# Side-chain swaps in a nanobody against a wall-associated receptor kinase domain

The residue to get your bearings from is a threonine, sitting where a largely hydrophobic strand of the target runs into a loop. The target is a wall-associated receptor kinase galacturonan-binding domain-containing protein from Pentapetalae, possibly just one domain of it, and the binder is a 122-residue nanobody.

Target sequence: MGGIPVHTVLIANTCVNGCVISNIHVACGKFSSVLLIDPTKFKRLEYNDCLVNGGRPLANGAVISFKYVNSFRYDLSVSKVVCD

Starting nanobody: QVQLVESGGGLVQPGGSLRLSCAASGFTISDYDMGWYRQAPGKQRELVARFYKDGRTKYADSVKGRFTISGDNAKNTVYLQMNSLKPEDTAVYYCNADTGRYVSIDGDYLYWGQGTQVTVSS

Modelled complex:
Amino acid sequence: MGGIPVHTVLIANTCVNGCVISNIHVACGKFSSVLLIDPTKFKRLEYNDCLVNGGRPLANGAVISFKYVNSFRYDLSVSKVVCD
Amino acid sequence: QVQLVESGGGLVQPGGSLRLSCAASGFTISDYDMGWYRQAPGKQRELVARFYKDGRTKYADSVKGRFTISGDNAKNTVYLQMNSLKPEDTAVYYCNADTGRYVSIDGDYLYWGQGTQVTVSS
Repeated sequence: MGGIPVHTVLIANTCVNGCVISNIHVACGKFSSVLLIDPTKFKRLEYNDCLVNGGRPLANGAVISFKYVNSFRYDLSVSKVVCD
Repeated sequence: QVQLVESGGGLVQPGGSLRLSCAASGFTISDYDMGWYRQAPGKQRELVARFYKDGRTKYADSVKGRFTISGDNAKNTVYLQMNSLKPEDTAVYYCNADTGRYVSIDGDYLYWGQGTQVTVSS
């Protein structure tokens, strides 16, 4: 992307009990991307708090993906989920 | 240090068979839930098969009865036997491993291989 790396992030519901996963939050630091990510997939709410899928459920086995553009590669980790 | 390497992809006619292999290093496959996913151009990656460490398996409805996931702990390798292949099975197939967490970036509880191309075409 004009010499700035593109990073792909994949988030999968791999729950062994077949549960649905919702309200997924990610610890994302000062997350930013040169190109806007679809906010229905991933958006920063505040410092170190990013929301996945708008908080909507991911079915068991579902994968959501997005790309971000930044010279920095963020170490993203799940901070909150709700399993049903 | 965790690495998954898929192989066995190729071009095959409809009705044909392929066996995909996923060689794992840096961890023991019996400690992880293993899986095969696939991604066609312009589509989201979708589940094909899971082999859970407790012995349970799961298959996408579109492949049930045609595909079989299995593991060989001695070779630290997971397989996907694909029979009765159809054009809609055309995709890049990815092996994955996880420890029951839901997000993977840079080896954080969810690891992916590089993919192997399967093309089913007359």

Every structure and outcome here is inferred by computer prediction, and none is measured. Numbering is sequential along each chain, with no antibody scheme applied.

That threonine is target Thr14. The starting binder's CDR2 and CDR3 gather around it and nearby Val16, while its framework lies against target Leu10, Gly61, Val63 and Ser65. Each mutant is built on, and compared with, the best design so far.

## p.Gly100Leu

Following p.Gly100Leu in CDR3, the binder is predicted to bind less tightly. Gly100 has no consistent contact with the target, yet with leucine the complex cannot be placed reliably. The loop may need glycine's backbone freedom or small size.

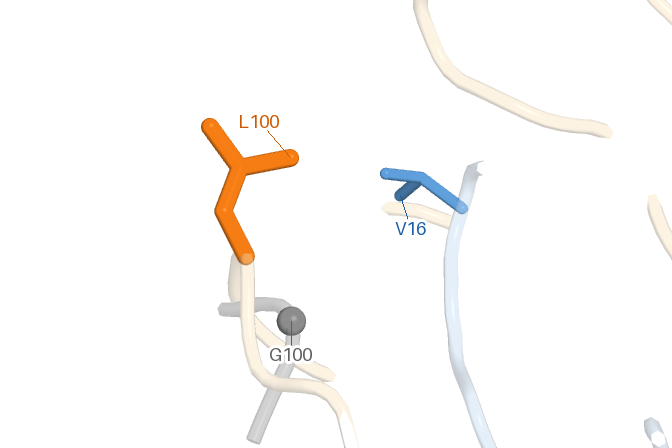
Binder swap p.Gly100Leu near target Val16, with the old side chain gray, the new one orange and target residues blue. The close-ups each come from a single predicted structure, whose polar contacts are dashed; the discussion ignores those that don't recur across predictions.

## p.Asp106Leu

Evaluating p.Asp106Leu, also in CDR3, suggests poorer predicted binding. Asp106 only grazes target Arg73, and the mutant has no trustworthy binding geometry. Leucine is similar in size but lacks the charge and side-chain hydrogen bonding, either of which might matter here.

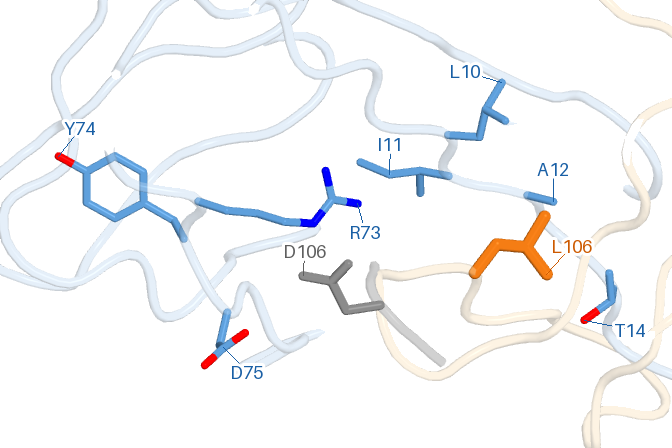
The p.Asp106Leu mutant laid onto the earlier design's pose, with target Leu10, Ala12, Thr14 and Arg73 among the residues drawn.

## p.Asp98Glu

The p.Asp98Glu mutant should, by prediction, bind less tightly than the best design so far. Asp98, early in CDR3, rests against target Thr14, whereas glutamate leaves the docking uncertain. Since the charge is unchanged, the extra length is the likely problem.

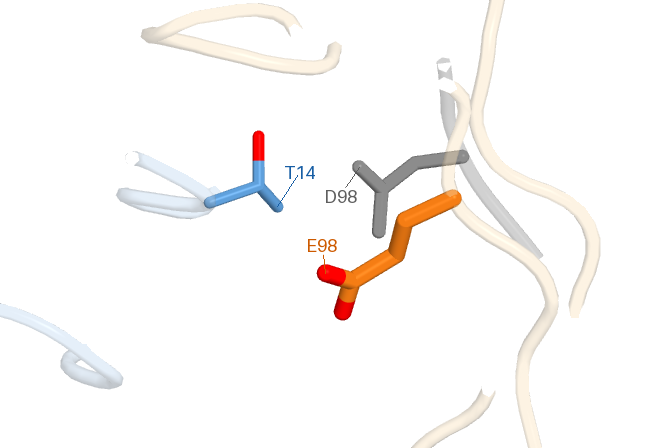
Binder swap p.Asp98Glu beside target Thr14.

## p.Tyr52Val

For p.Tyr52Val in CDR2, the computed verdict is an equivalent binder. The tyrosine leans on target Val16, and the shorter valine makes no lasting contact. Binder Arg50 gains a hydrogen bond to the target's Thr14 backbone, while binder Arg45 loses target Leu10. The ring appears dispensable, but the swap is not kept.

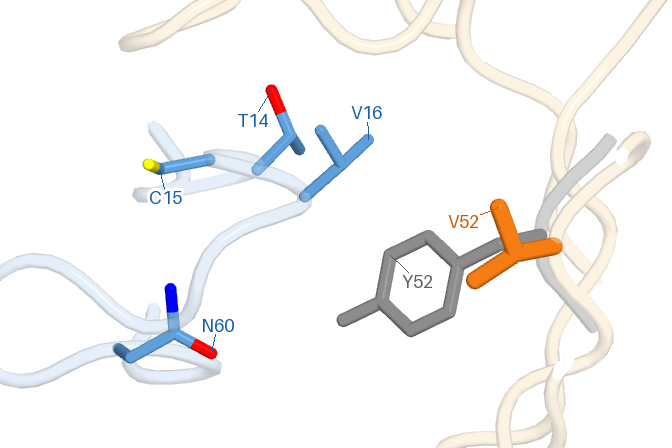
Binder swap p.Tyr52Val with target Thr14, Cys15, Val16 and Asn60.

## p.Ser104Phe

Against the best design so far, p.Ser104Phe is predicted to make a poorer binder. Ser104 in CDR3 just brushes target Leu10, and with phenylalanine no dependable complex emerges. There may be too little room for a ring beside the target strand.

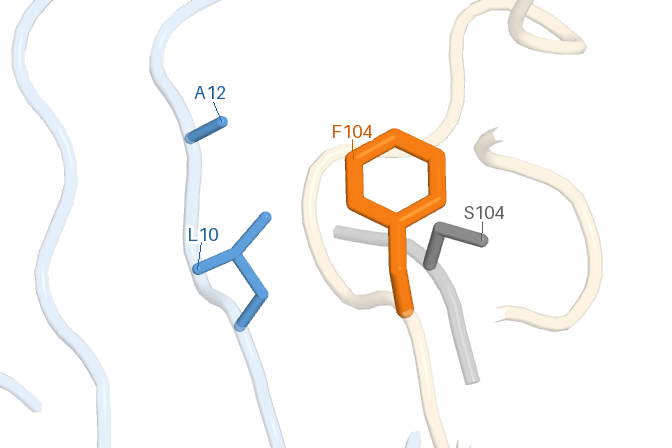
Binder swap p.Ser104Phe near target Leu10 and Ala12.

## p.Arg56Gln/p.Asp98Ile

The p.Arg56Gln/p.Asp98Ile mutant is one to drop, as it is expected to bind worse. Arg56 in CDR2 lightly touches target Val16 and Asn17, and Asp98 meets target Thr14. The mutant's placement is too uncertain to read, so either the lost positive charge or the bulky isoleucine could be responsible.

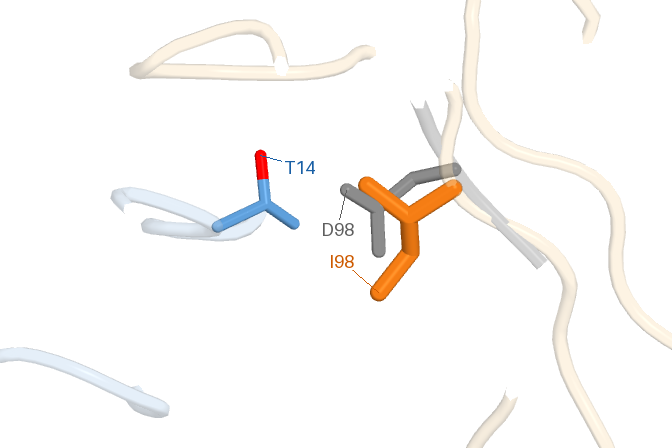
The p.Asp98Ile swap beside target Thr14.

## p.Tyr52Ile/p.Asp98Ser

Following p.Tyr52Ile/p.Asp98Ser, the binder is predicted to bind far more tightly, and this becomes the best design so far. Ile52 keeps the contact with target Val16, and Ser98 keeps the one with target Thr14.

Around them, binder Arg50 gains a hydrogen bond to the target's Thr14 backbone, binder Lys58 trades target Asn60 for the Val16 backbone, and binder Leu110 reaches target Ala12. Smaller side chains plausibly let the target loop settle closer, though neither swap can be credited alone. Both are carried forward.

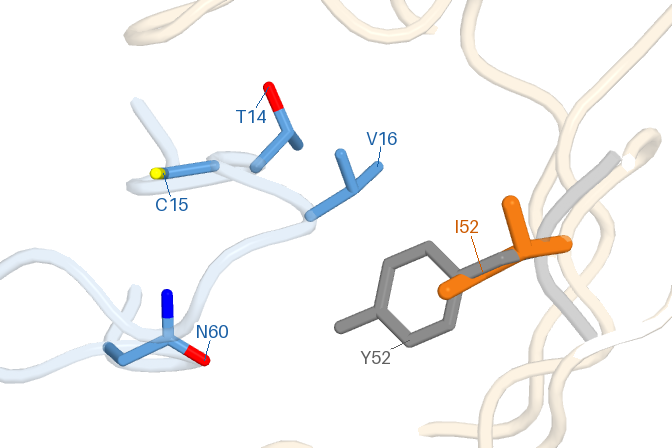
The p.Tyr52Ile swap with target Thr14, Cys15, Val16 and Asn60.

## p.Ser98Val/p.Ser104Pro

Modelling p.Ser98Val/p.Ser104Pro suggests poorer binding. Val98 still touches target Thr14. Ser104 now pairs backbone to backbone with target Ala12 and hydrogen bonds to Thr14; proline keeps the pairing but merely rests against the threonine.

Binder Arg101 gains a hydrogen bond to the target's Val78 backbone, but binder Val103 loses that residue and Leu110 loses target Ala12. Both swaps remove a hydroxyl near Thr14, and either could cause the decline.

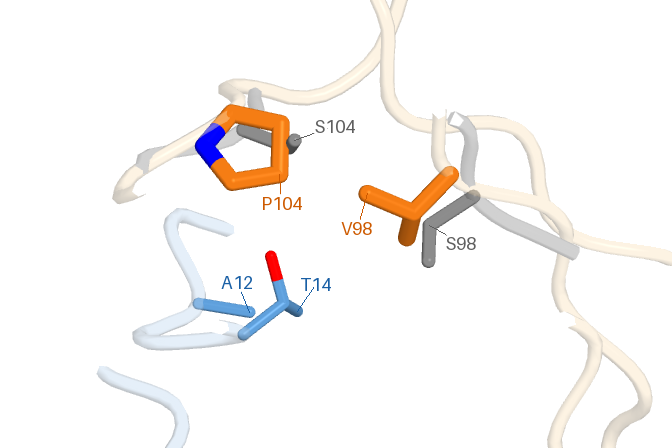
Binder swaps p.Ser98Val and p.Ser104Pro with target Ala12 and Thr14.

## p.Arg50Val

The p.Arg50Val mutant should bind less tightly in the model than the best design so far. Arg50 in CDR2 lies against target Thr14 and hydrogen bonds to its backbone. Valine, short and nonpolar, does neither, and binder Leu110 also leaves target Ala12. These losses probably explain the cost.

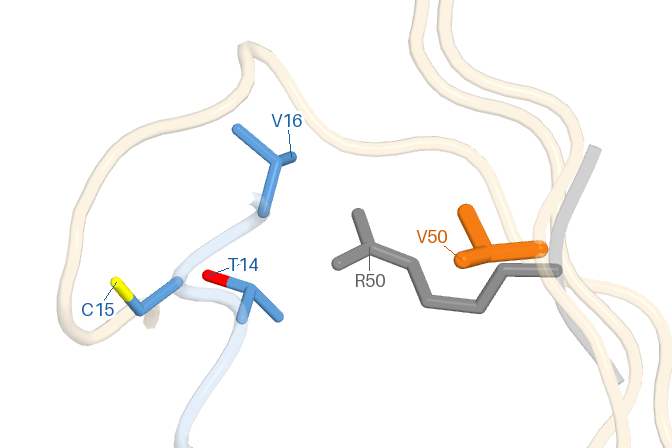
Binder swap p.Arg50Val with target Thr14, Cys15 and Val16.

## p.Ser104Asp

For p.Ser104Asp, the predicted verdict is an impaired binder. Aspartate preserves serine's hydrogen bonds to target Ala12 and Thr14 and adds packing against Thr14, so the contacts don't explain this result. Partly burying a charge is one possible penalty.

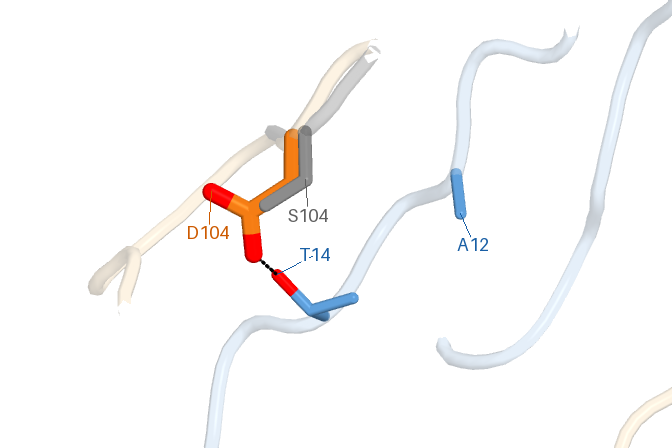
Binder swap p.Ser104Asp beside target Ala12 and Thr14.

## p.Tyr102Thr/p.Asp108Tyr

Against the best design so far, the CDR3 pair p.Tyr102Thr/p.Asp108Tyr is predicted to leave binding about unchanged. Thr102 retains the tyrosine's backbone pairing with target Thr14 and Cys15 and adds a backbone hydrogen bond to Thr14, but gives up target Cys83. Asp108 skims target Leu76 and Ser77, whereas Tyr108 lies against Asp75.

Binder Ser104 gains packing with target Thr14, and binder Ile105 loses target Val26. Gains and losses may cancel, and neither swap is kept.

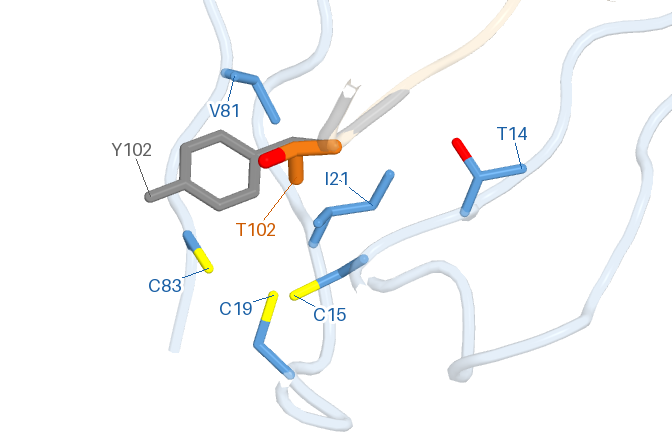
The p.Tyr102Thr swap with target residues including Thr14, Cys15, Ile21 and Cys83.

## p.Ile52Arg/p.Ser104Asn

The p.Ile52Arg/p.Ser104Asn mutant is a clear drop, with far worse predicted binding. Ile52 meets target Val16 and Ser104 bonds to target Ala12 and Thr14, but the mutant finds no convincing position. Arginine brings charge to a hydrophobic contact and asparagine is larger than serine, so both are suspects.

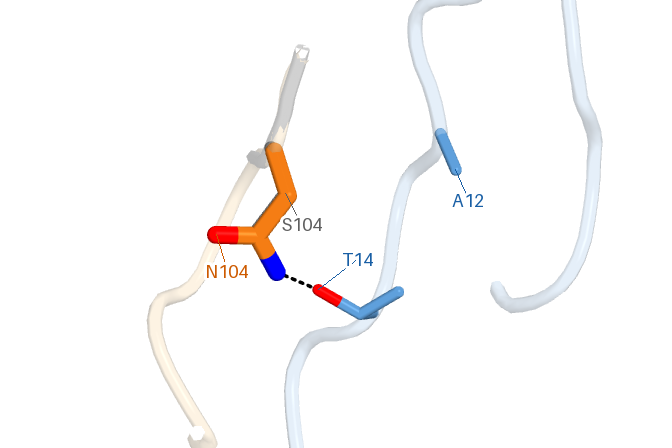
The p.Ser104Asn swap near target Ala12 and Thr14.

## p.Arg50Val/p.Tyr102Phe

Following p.Arg50Val/p.Tyr102Phe, the binder is expected to bind about as tightly as the best design so far. Val50 again loses target Thr14. Phe102 keeps the backbone pairing and the contacts with target Cys15 and Cys83, and adds Ile21. Binder Ile105 exchanges target Ser77 for Val9, and Leu110 loses target Ala12.

Since p.Arg50Val alone is worse, phenylalanine seems to compensate, perhaps because a ring without a hydroxyl suits this hydrophobic patch. It is not tried alone, and the pair is not kept.

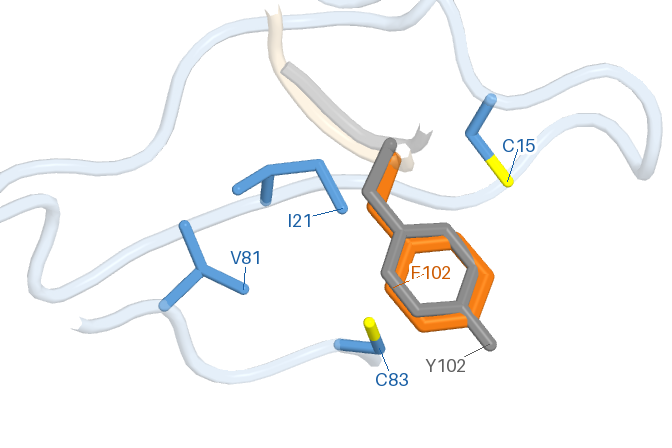
The p.Tyr102Phe swap with target Cys15, Ile21, Val81 and Cys83.

## p.Leu110Trp

Evaluating p.Leu110Trp in CDR3 suggests better predicted binding, so the swap is carried forward. Leucine touches only target Ala12, while tryptophan spreads across Leu10, Ile11, Ala12 and Thr14. Its broad ring likely suits this mostly nonpolar stretch.

The rest of CDR3 benefits too: Ser104 packs against target Thr14, Ile105 reaches target Val9, and Asp106 gains a hydrogen bond to the target's Leu10 backbone.

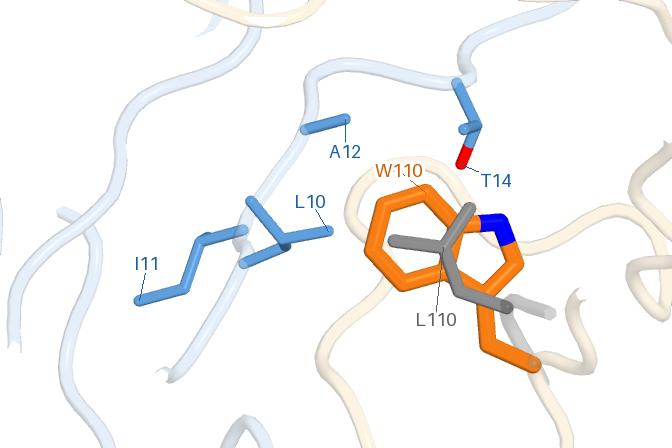
Binder swap p.Leu110Trp with target Leu10, Ile11, Ala12 and Thr14.

## p.Lys58Phe

The p.Lys58Phe mutant should bind far less tightly, the prediction indicates. Lys58 in CDR2 hydrogen bonds to the backbone of target Val16, while phenylalanine can only lean on that residue.

The binder also repositions. Its Tyr102 picks up target Ala12 and Val78, and its Val103 picks up Ile11, but framework Tyr37, Gln44 and Arg45 lose target Val63, Ser65 and Leu10, respectively. The lysine may help fix the binder's orientation.

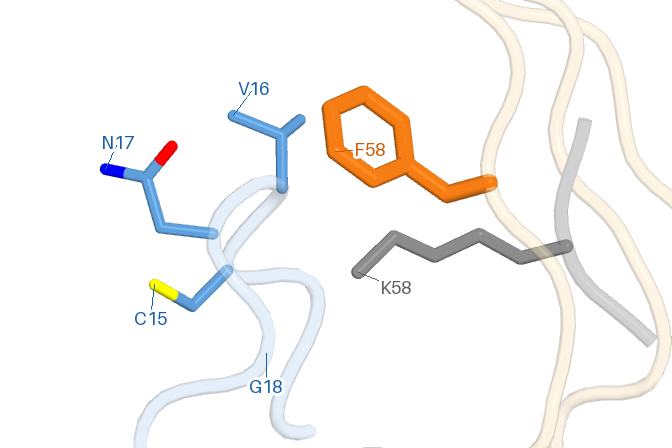
Binder swap p.Lys58Phe with target Cys15, Val16, Asn17 and Gly18.

## p.Ile52Val

For p.Ile52Val, the computed verdict is a severely impaired binder. Valine still touches target Val16, but hydrogen bonds disappear elsewhere: binder Gln44 to target Ser65, binder Lys58 to the Val16 backbone and binder Asp106 to the Leu10 backbone.

Valine here is neutral in the starting design, so the effect depends on context. Isoleucine's extra carbon may matter once the surrounding interface fits more closely.

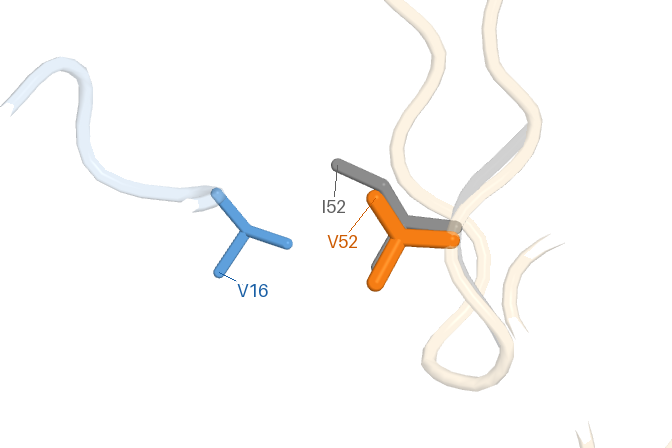
Binder swap p.Ile52Val beside target Val16.

## The resulting design

The best design overall is p.Tyr52Ile/p.Asp98Ser/p.Leu110Trp. It is predicted to bind far better than the start, though confidence in its interface is only moderate.

Final nanobody: QVQLVESGGGLVQPGGSLRLSCAASGFTISDYDMGWYRQAPGKQRELVARFIKDGRTKYADSVKGRFTISGDNAKNTVYLQMNSLKPEDTAVYYCNASTGRYVSIDGDYWYWGQGTQVTVSS

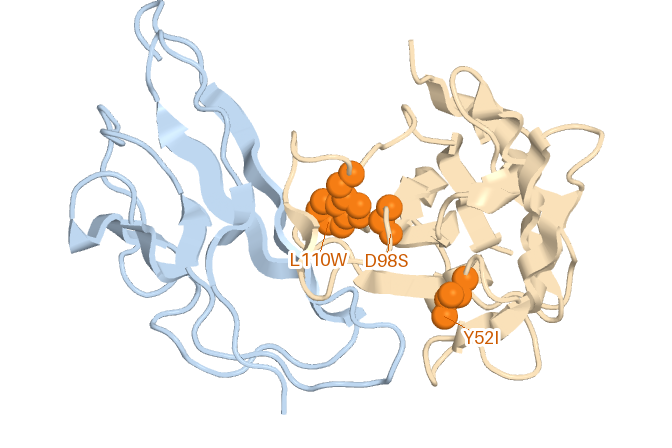
The whole final complex, with the target pale blue, the binder pale orange and side chains that differ from the start as orange spheres.

## What this target wants from a binder

The predictions favor a CDR3 whose backbone pairs with the target's strand and loop: binder Tyr102 with Thr14 and Cys15, Ser104 with Ala12, and Asp106 with Leu10. Hydrophobic side chains fill in around this, with binder Val103 and Ile105 against target residues including Ile11, Ile21 and Val78, and a large ring at binder 110 covering Leu10 to Thr14. Phenylalanine looks promising at binder 102.

In CDR2, they favor isoleucine at 52 against target Val16, and long hydrogen-bond donors, Arg50 and Lys58, reaching the target loop's backbone. Framework contacts with target Leu10, Gly61, Val63 and Ser65 complete the modelled interface.

Small residues fare best at binder 98, 100 and 104: serine, glycine and serine, respectively. The predictions argue against enlarging these, putting leucine at 106, or replacing Arg50 or Lys58 alone with a hydrophobic residue. They also argue against trimming Ile52 in the final design, even though valine is tolerated there at the start.